Client: The target is a NusG-like N-terminal domain-containing protein from Desulfurobacterium: MSSIISEPKWYIVSIKPRKEKIVFVQFERVNIEYFYPIIKVKKGKLLKEEPLFPGYMFAKFAIAEHFNNVRYARGVKDIVRFGRNIPYIDESFIENLKEKTNSIIDFGKVDLKEGDVVKIKEGPYQGFNRSGAETQKR

The starting design is this nanobody: QVQLAESGGGLVQPGGSLRLSCSASGGTSNLLAMGWYRQAPGKQRELVASIEILFSDRTNYADSVKGRFTISRDNVEKRVYLEMNNLKPEDTAVYYCNAQYFDTEYWGQGTQVTVSS

How does it sit on the target?

Consultant: All structures and binding effects here are predicted, not measured in a laboratory. Numbering runs sequentially along each chain, without an antibody scheme.

In the binder's CDR2 loop, Phe55 nestles among the target's Ile12, Phe53, Phe58, Ile89 and Phe128. Binder Arg58 lies against target Tyr88, hydrogen-bonds to its backbone and forms a salt bridge with Asp90. In CDR3, Phe102 meets target Ile12, Phe53 and Tyr56, while Asp103 hydrogen-bonds to that tyrosine and pairs with target Lys77. The binder's Ala33, Ser50 and Gln100 gather around target Phe82, its Leu32 rests on Pro87, and its Ser29 and Leu54 touch Tyr125.

Client: What does N30I do in CDR1?

Consultant: It ranks lower than the starting design. Asn30 only grazes target Phe53 and Tyr125. Isoleucine might seem suited to those rings, but the mutant has no reliable placement on the target.

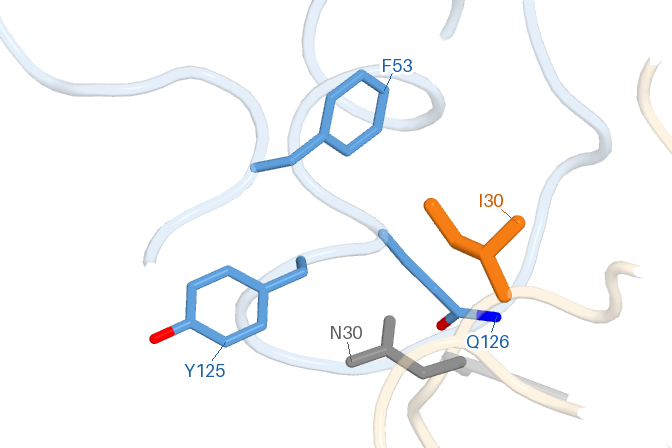
N30I beside target Phe53, Tyr125 and Gln126, with the old side chain gray, the new one orange and target residues blue. Only one of the repeated predictions is pictured each time, with dashes for its possible hydrogen bonds; the description keeps to bonds found in a majority of the models.

Client: And N30D?

Consultant: This mutant outperforms the start in silico and becomes the best design so far. Asp30 brushes target Phe53 and Lys121, whose positive charge may favor an acid. The binder also shifts: its Glu52 replaces Ser50 against target Phe82, its Phe55 leaves Phe128, and its Asp103 loses the Lys77 salt bridge. The gain therefore need not be local.

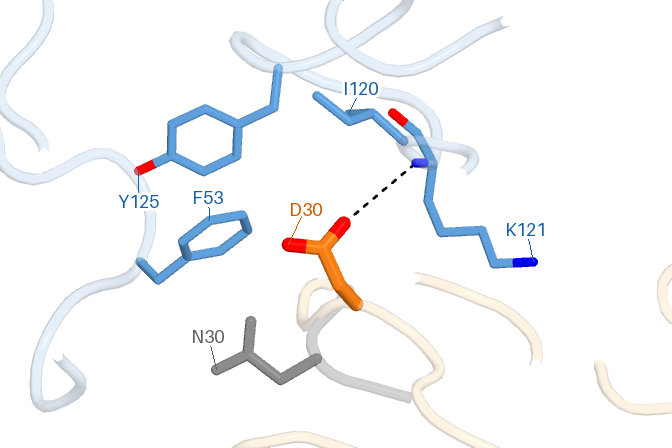
N30D with target Phe53, Ile120, Lys121 and Tyr125.

Client: With Asp30 carried forward, how does F55R fare?

Consultant: It ranks far lower. Phe55 now occupies a hydrophobic patch of target Ile12, Phe53, Phe58, Ile89 and Phe93. With arginine, no dependable pose emerges, probably because burying a charge there is costly.

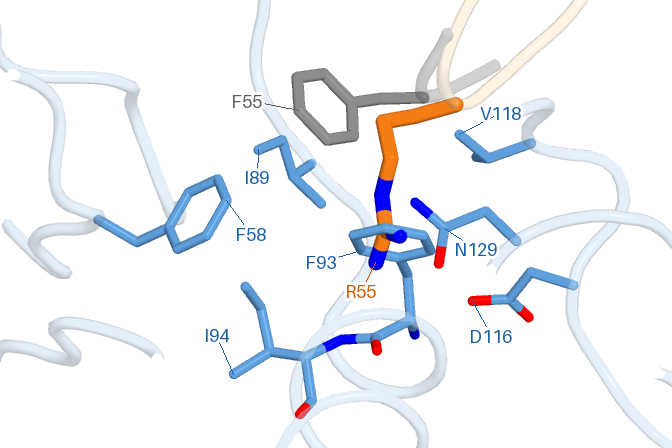
F55R overlaid on the earlier pose, near target Phe58, Ile89 and Phe93.

Client: What about reversing a CDR2 charge with R58E?

Consultant: That underperforms heavily in silico. Arg58 pairs with target Asp90 and holds Tyr88 through packing and a backbone hydrogen bond. Glutamate cannot donate that bond and may repel Asp90, and the binder's position becomes uncertain.

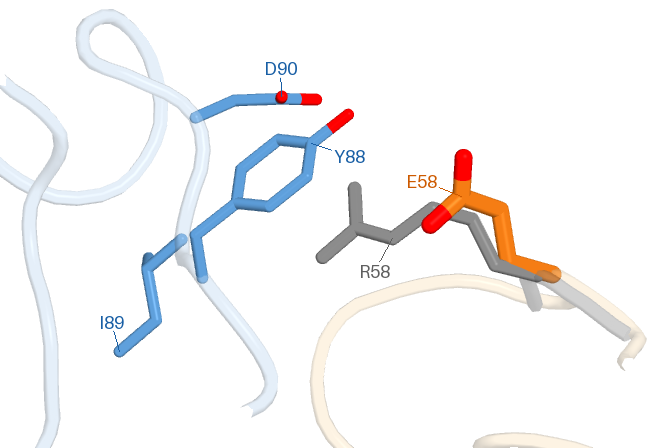
R58E overlaid on the earlier pose, with target Tyr88, Ile89 and Asp90.

Client: And an aromatic swap there, R58F?

Consultant: It also ranks far lower, with no convincing complex. A ring could in principle lie against target Tyr88, but it supplies neither of arginine's polar interactions, which suggests that bulk alone is insufficient.

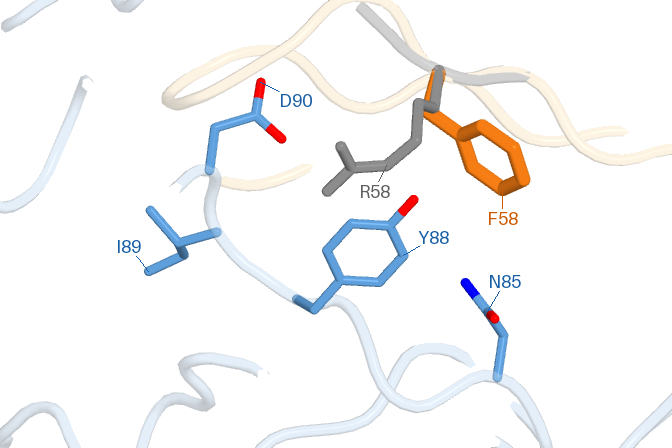
R58F overlaid on the earlier pose, with target Asn85, Tyr88 and Asp90.

Client: How about something small and polar, R58S?

Consultant: Serine ranks far below the best design so far, and its pose is unresolved. It can donate a hydrogen bond, but is probably too short to reach the backbone of target Tyr88 or cover its ring.

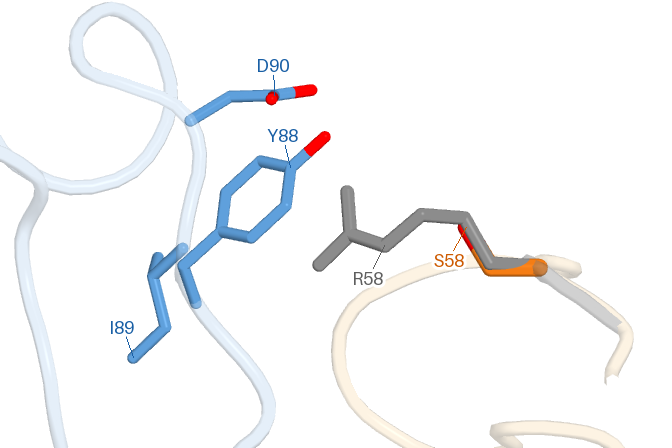
R58S overlaid on the earlier pose, with target Tyr88, Ile89 and Asp90.

Client: What happens with E52N, also in CDR2?

Consultant: It underperforms by a wide margin in silico. Glu52 leans on target Phe82, whereas the mutant cannot be placed with confidence. The shorter asparagine may lose that packing, though the missing charge could also matter.

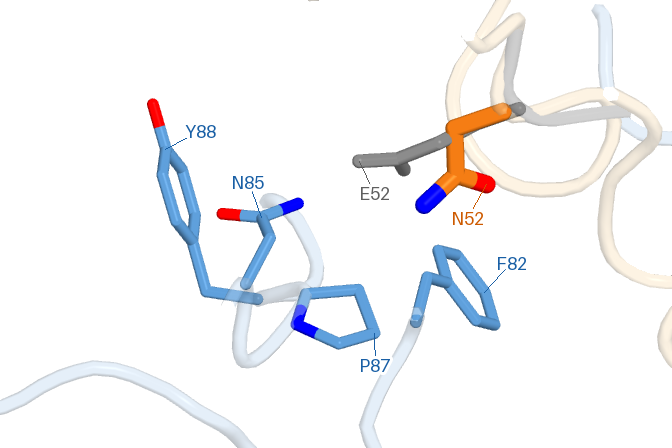
E52N overlaid on the earlier pose, near target Phe82, Asn85 and Pro87.

Client: And L54P in the same loop?

Consultant: That ranks far lower, without a trustworthy pose. Leu54 only skims target Phe53 at this stage, so lost contact explains little. Proline restricts the backbone and may distort the loop that presents the binder's Phe55.

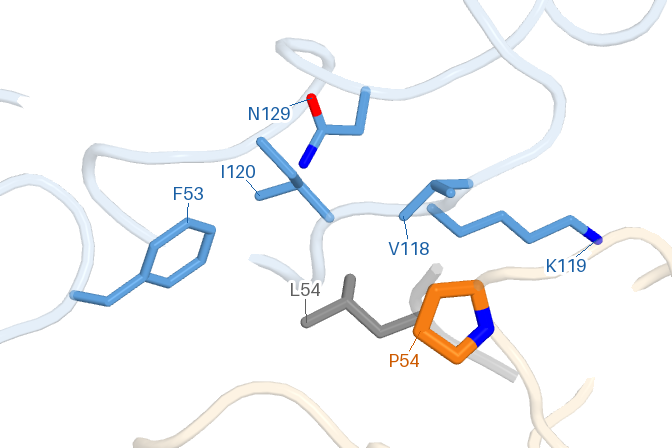
L54P overlaid on the earlier pose, near target Phe53, Val118 and Ile120.

Client: What does L54F do?

Consultant: It ranks lower. Where leucine hardly reaches the target, the new ring settles against target Phe128. However, the binder moves, its Glu52 leaving target Phe82 and its Phe55 leaving Phe53. The new contact seems not to repay those losses.

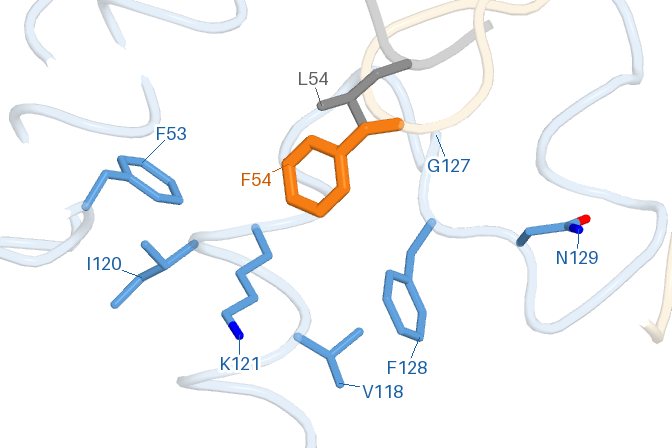
L54F with target Phe53, Ile120 and Phe128.

Client: Back in CDR1, how does D30M compare?

Consultant: It underperforms in silico. Asp30's light contacts with target Phe53 and Lys121 give way to an uncertain pose. Like isoleucine, methionine is hydrophobic and offers no charge to complement the lysine, which may be the reason.

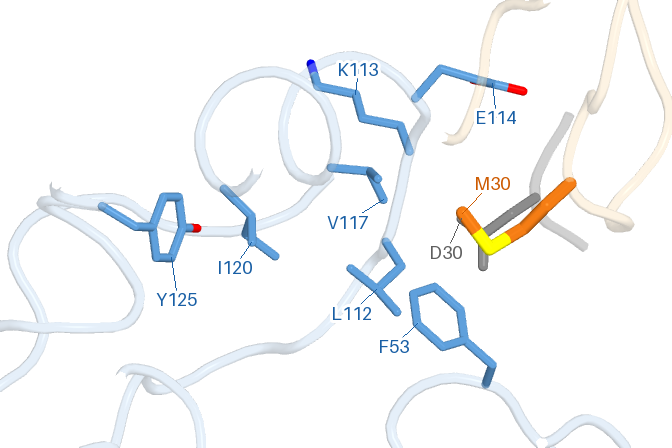
D30M with target Phe53, Ile120 and Tyr125 among the surrounding residues.

Client: And D30S?

Consultant: This ranks lower too, and has no settled placement. Serine is small and polar but neutral. Since aspartate beats asparagine, isoleucine, methionine and serine, negative charge near target Lys121 is a plausible advantage.

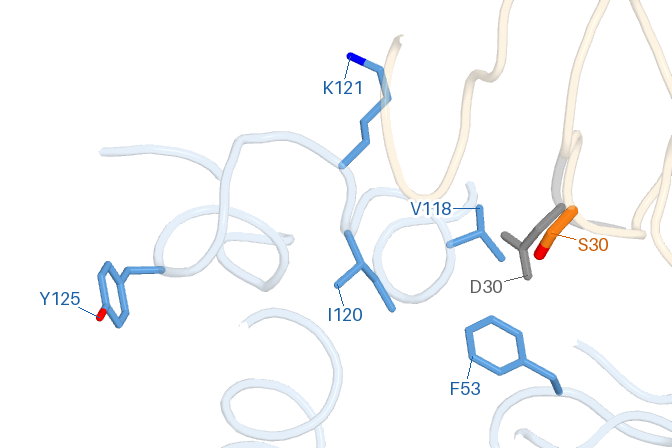
D30S with target Phe53, Lys121 and Tyr125.

Client: What about F55V in CDR2?

Consultant: It ranks far lower, and the complex is poorly defined. Valine is hydrophobic, but probably too small to span the target patch from Ile12 to Phe93. Together with the arginine mutant, this suggests that both size and nonpolar character matter.

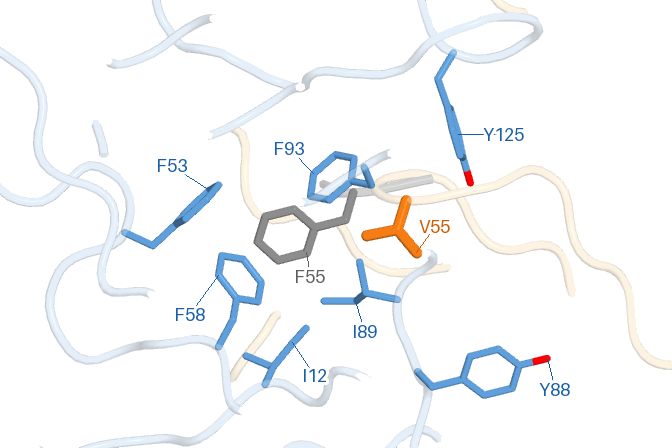
F55V with target Ile12, Phe53, Phe58, Ile89 and Phe93.

Client: How does another CDR1 acid, S29D, fare?

Consultant: It underperforms in silico. Ser29 has no persistent target contact in the best design so far, and the mutant lacks a reliable pose. The contacts don't explain the drop.

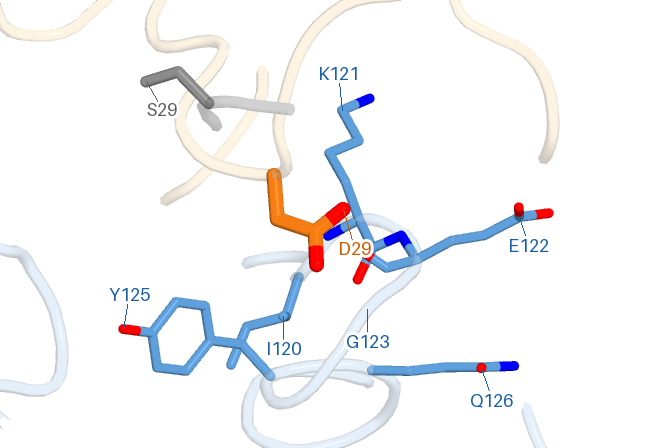
S29D overlaid on the earlier pose, near target Lys121, Glu122 and Tyr125.

Client: What does Y101R do in CDR3?

Consultant: It ranks higher, and joins N30D in the best design so far. Neither tyrosine nor arginine steadily touches the target here, but the pose adjusts. Binder Gln100 gains a hydrogen bond to the backbone of target Arg81, and binder Asp103 gains one to Ser14. Binder Phe102 picks up packing against target Ile12 while losing a backbone hydrogen bond to Tyr56. The benefit appears indirect, perhaps through how the loop sits.

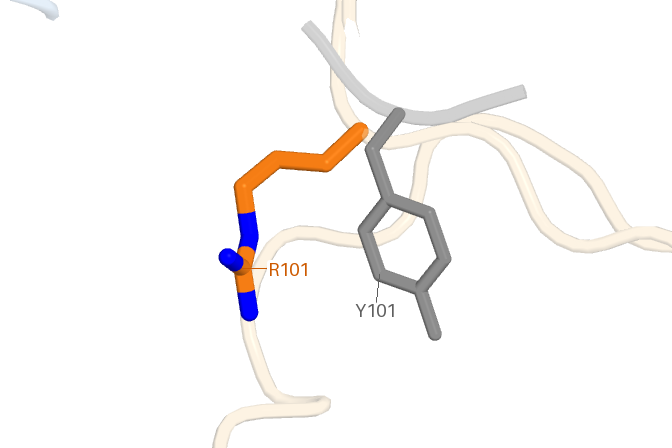
Y101R, with no target residue close enough to be drawn.

Client: On that background, what about S56A in CDR2?

Consultant: It ranks about the same, so Ser56 stays. Neither side chain makes lasting contact with the target. The pose shifts and binder Arg58 loses its salt bridge to target Asp90, which hints that this pairing is dispensable.

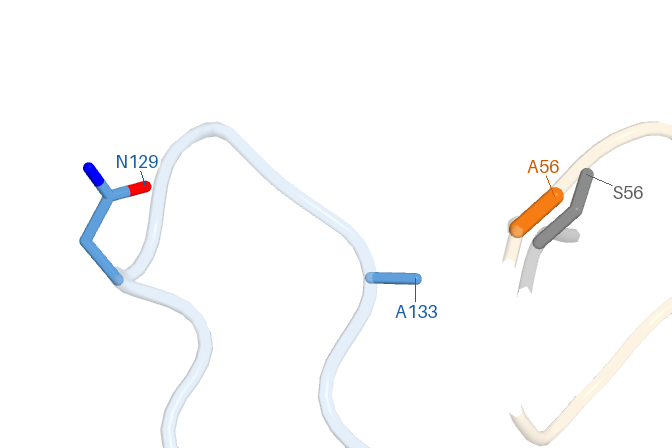
S56A with target Asn129 and Ala133.

Client: And F102K in CDR3?

Consultant: The mutant underperforms sharply in silico, with no credible pose. Phe102 fits against target Ile12, Phe53 and Tyr56. Lysine trades a flat ring for a flexible, charged chain, probably a poor match for that largely nonpolar surface.

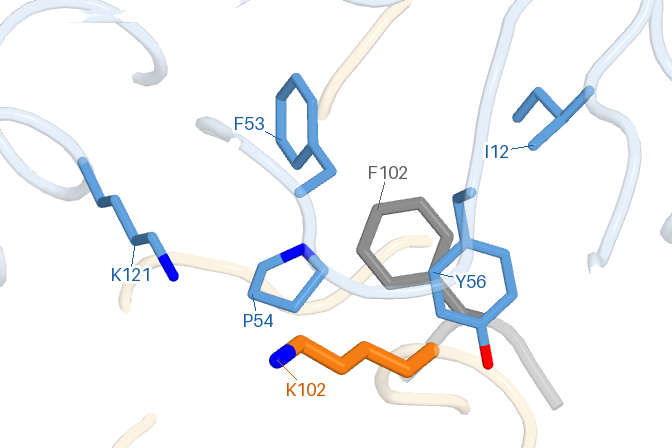
F102K overlaid on the earlier pose, with target Ile12, Phe53 and Tyr56.

Client: What comes of A33G in CDR1?

Consultant: It ranks far higher and is carried forward. Ala33 presses against target Phe82, whereas glycine only grazes it. The binder repositions and its framework joins in: Leu47 meets target Arg84, and the backbone of Tyr61 hydrogen-bonds to the same residue. Removing the methyl group may give the binder room to settle around Phe82. The salt bridge from binder Arg58 to target Asp90 is lost, so arginine's hold on Tyr88 is probably its more important role.

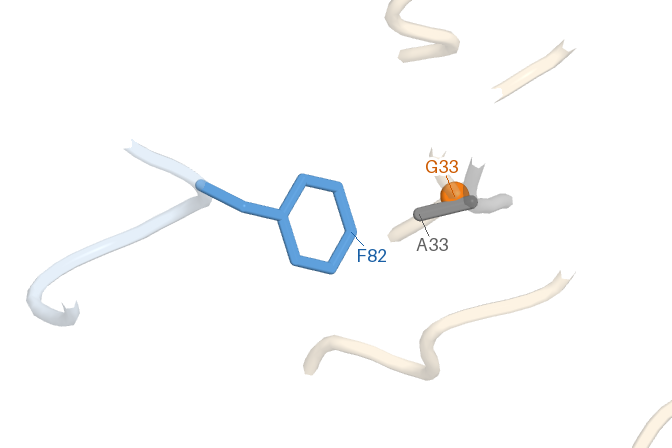
A33G beside target Phe82.

Client: And I51M in CDR2?

Consultant: It ranks about level and is not kept. The pose shifts, but both side chains make only glancing contact with target Phe82, which may be why the swap matters little.

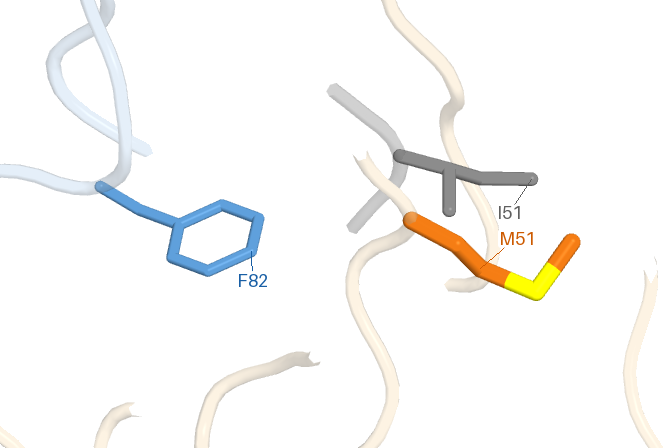
I51M beside target Phe82.

Client: Which design is best overall?

Consultant: The one carrying N30D, A33G and Y101R, which ranks far higher than the start and has a confidently predicted interface: QVQLAESGGGLVQPGGSLRLSCSASGGTSDLLGMGWYRQAPGKQRELVASIEILFSDRTNYADSVKGRFTISRDNVEKRVYLEMNNLKPEDTAVYYCNAQRFDTEYWGQGTQVTVSS

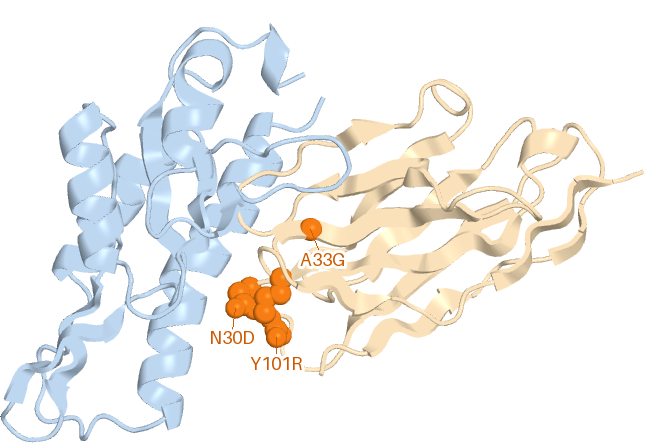
The whole final complex, with the target pale blue, the binder pale orange and side chains that differ from the start as orange spheres.

Client: So what does this target want from a binder?

Consultant: The predictions favor large aromatic side chains on its hydrophobic surface: binder Phe55 against target Ile12, Phe58, Ile89 and Phe93, and binder Phe102 against Ile12, Phe53 and Tyr56. They also favor arginine at binder position 58, long enough to lie along target Tyr88 and hydrogen-bond to its backbone.

Around target Phe82, the preferred arrangement has binder Ser50, Glu52 and Gln100 in contact and Gly33 leaving room, while framework Leu47 and Tyr61 engage target Arg84. Binder Asp103 hydrogen-bonds to target Ser14 and Tyr56 and pairs with Lys77 in the final model, though no swap tests it. The binder's Asp30 and Arg101 are favored despite little or no direct contact.

The predictions argue against positive charge at binder positions 55 and 102, a small side chain at 55, proline or phenylalanine at 54, an acid at 29, and the replacements tried for Asp30, Glu52 and Arg58.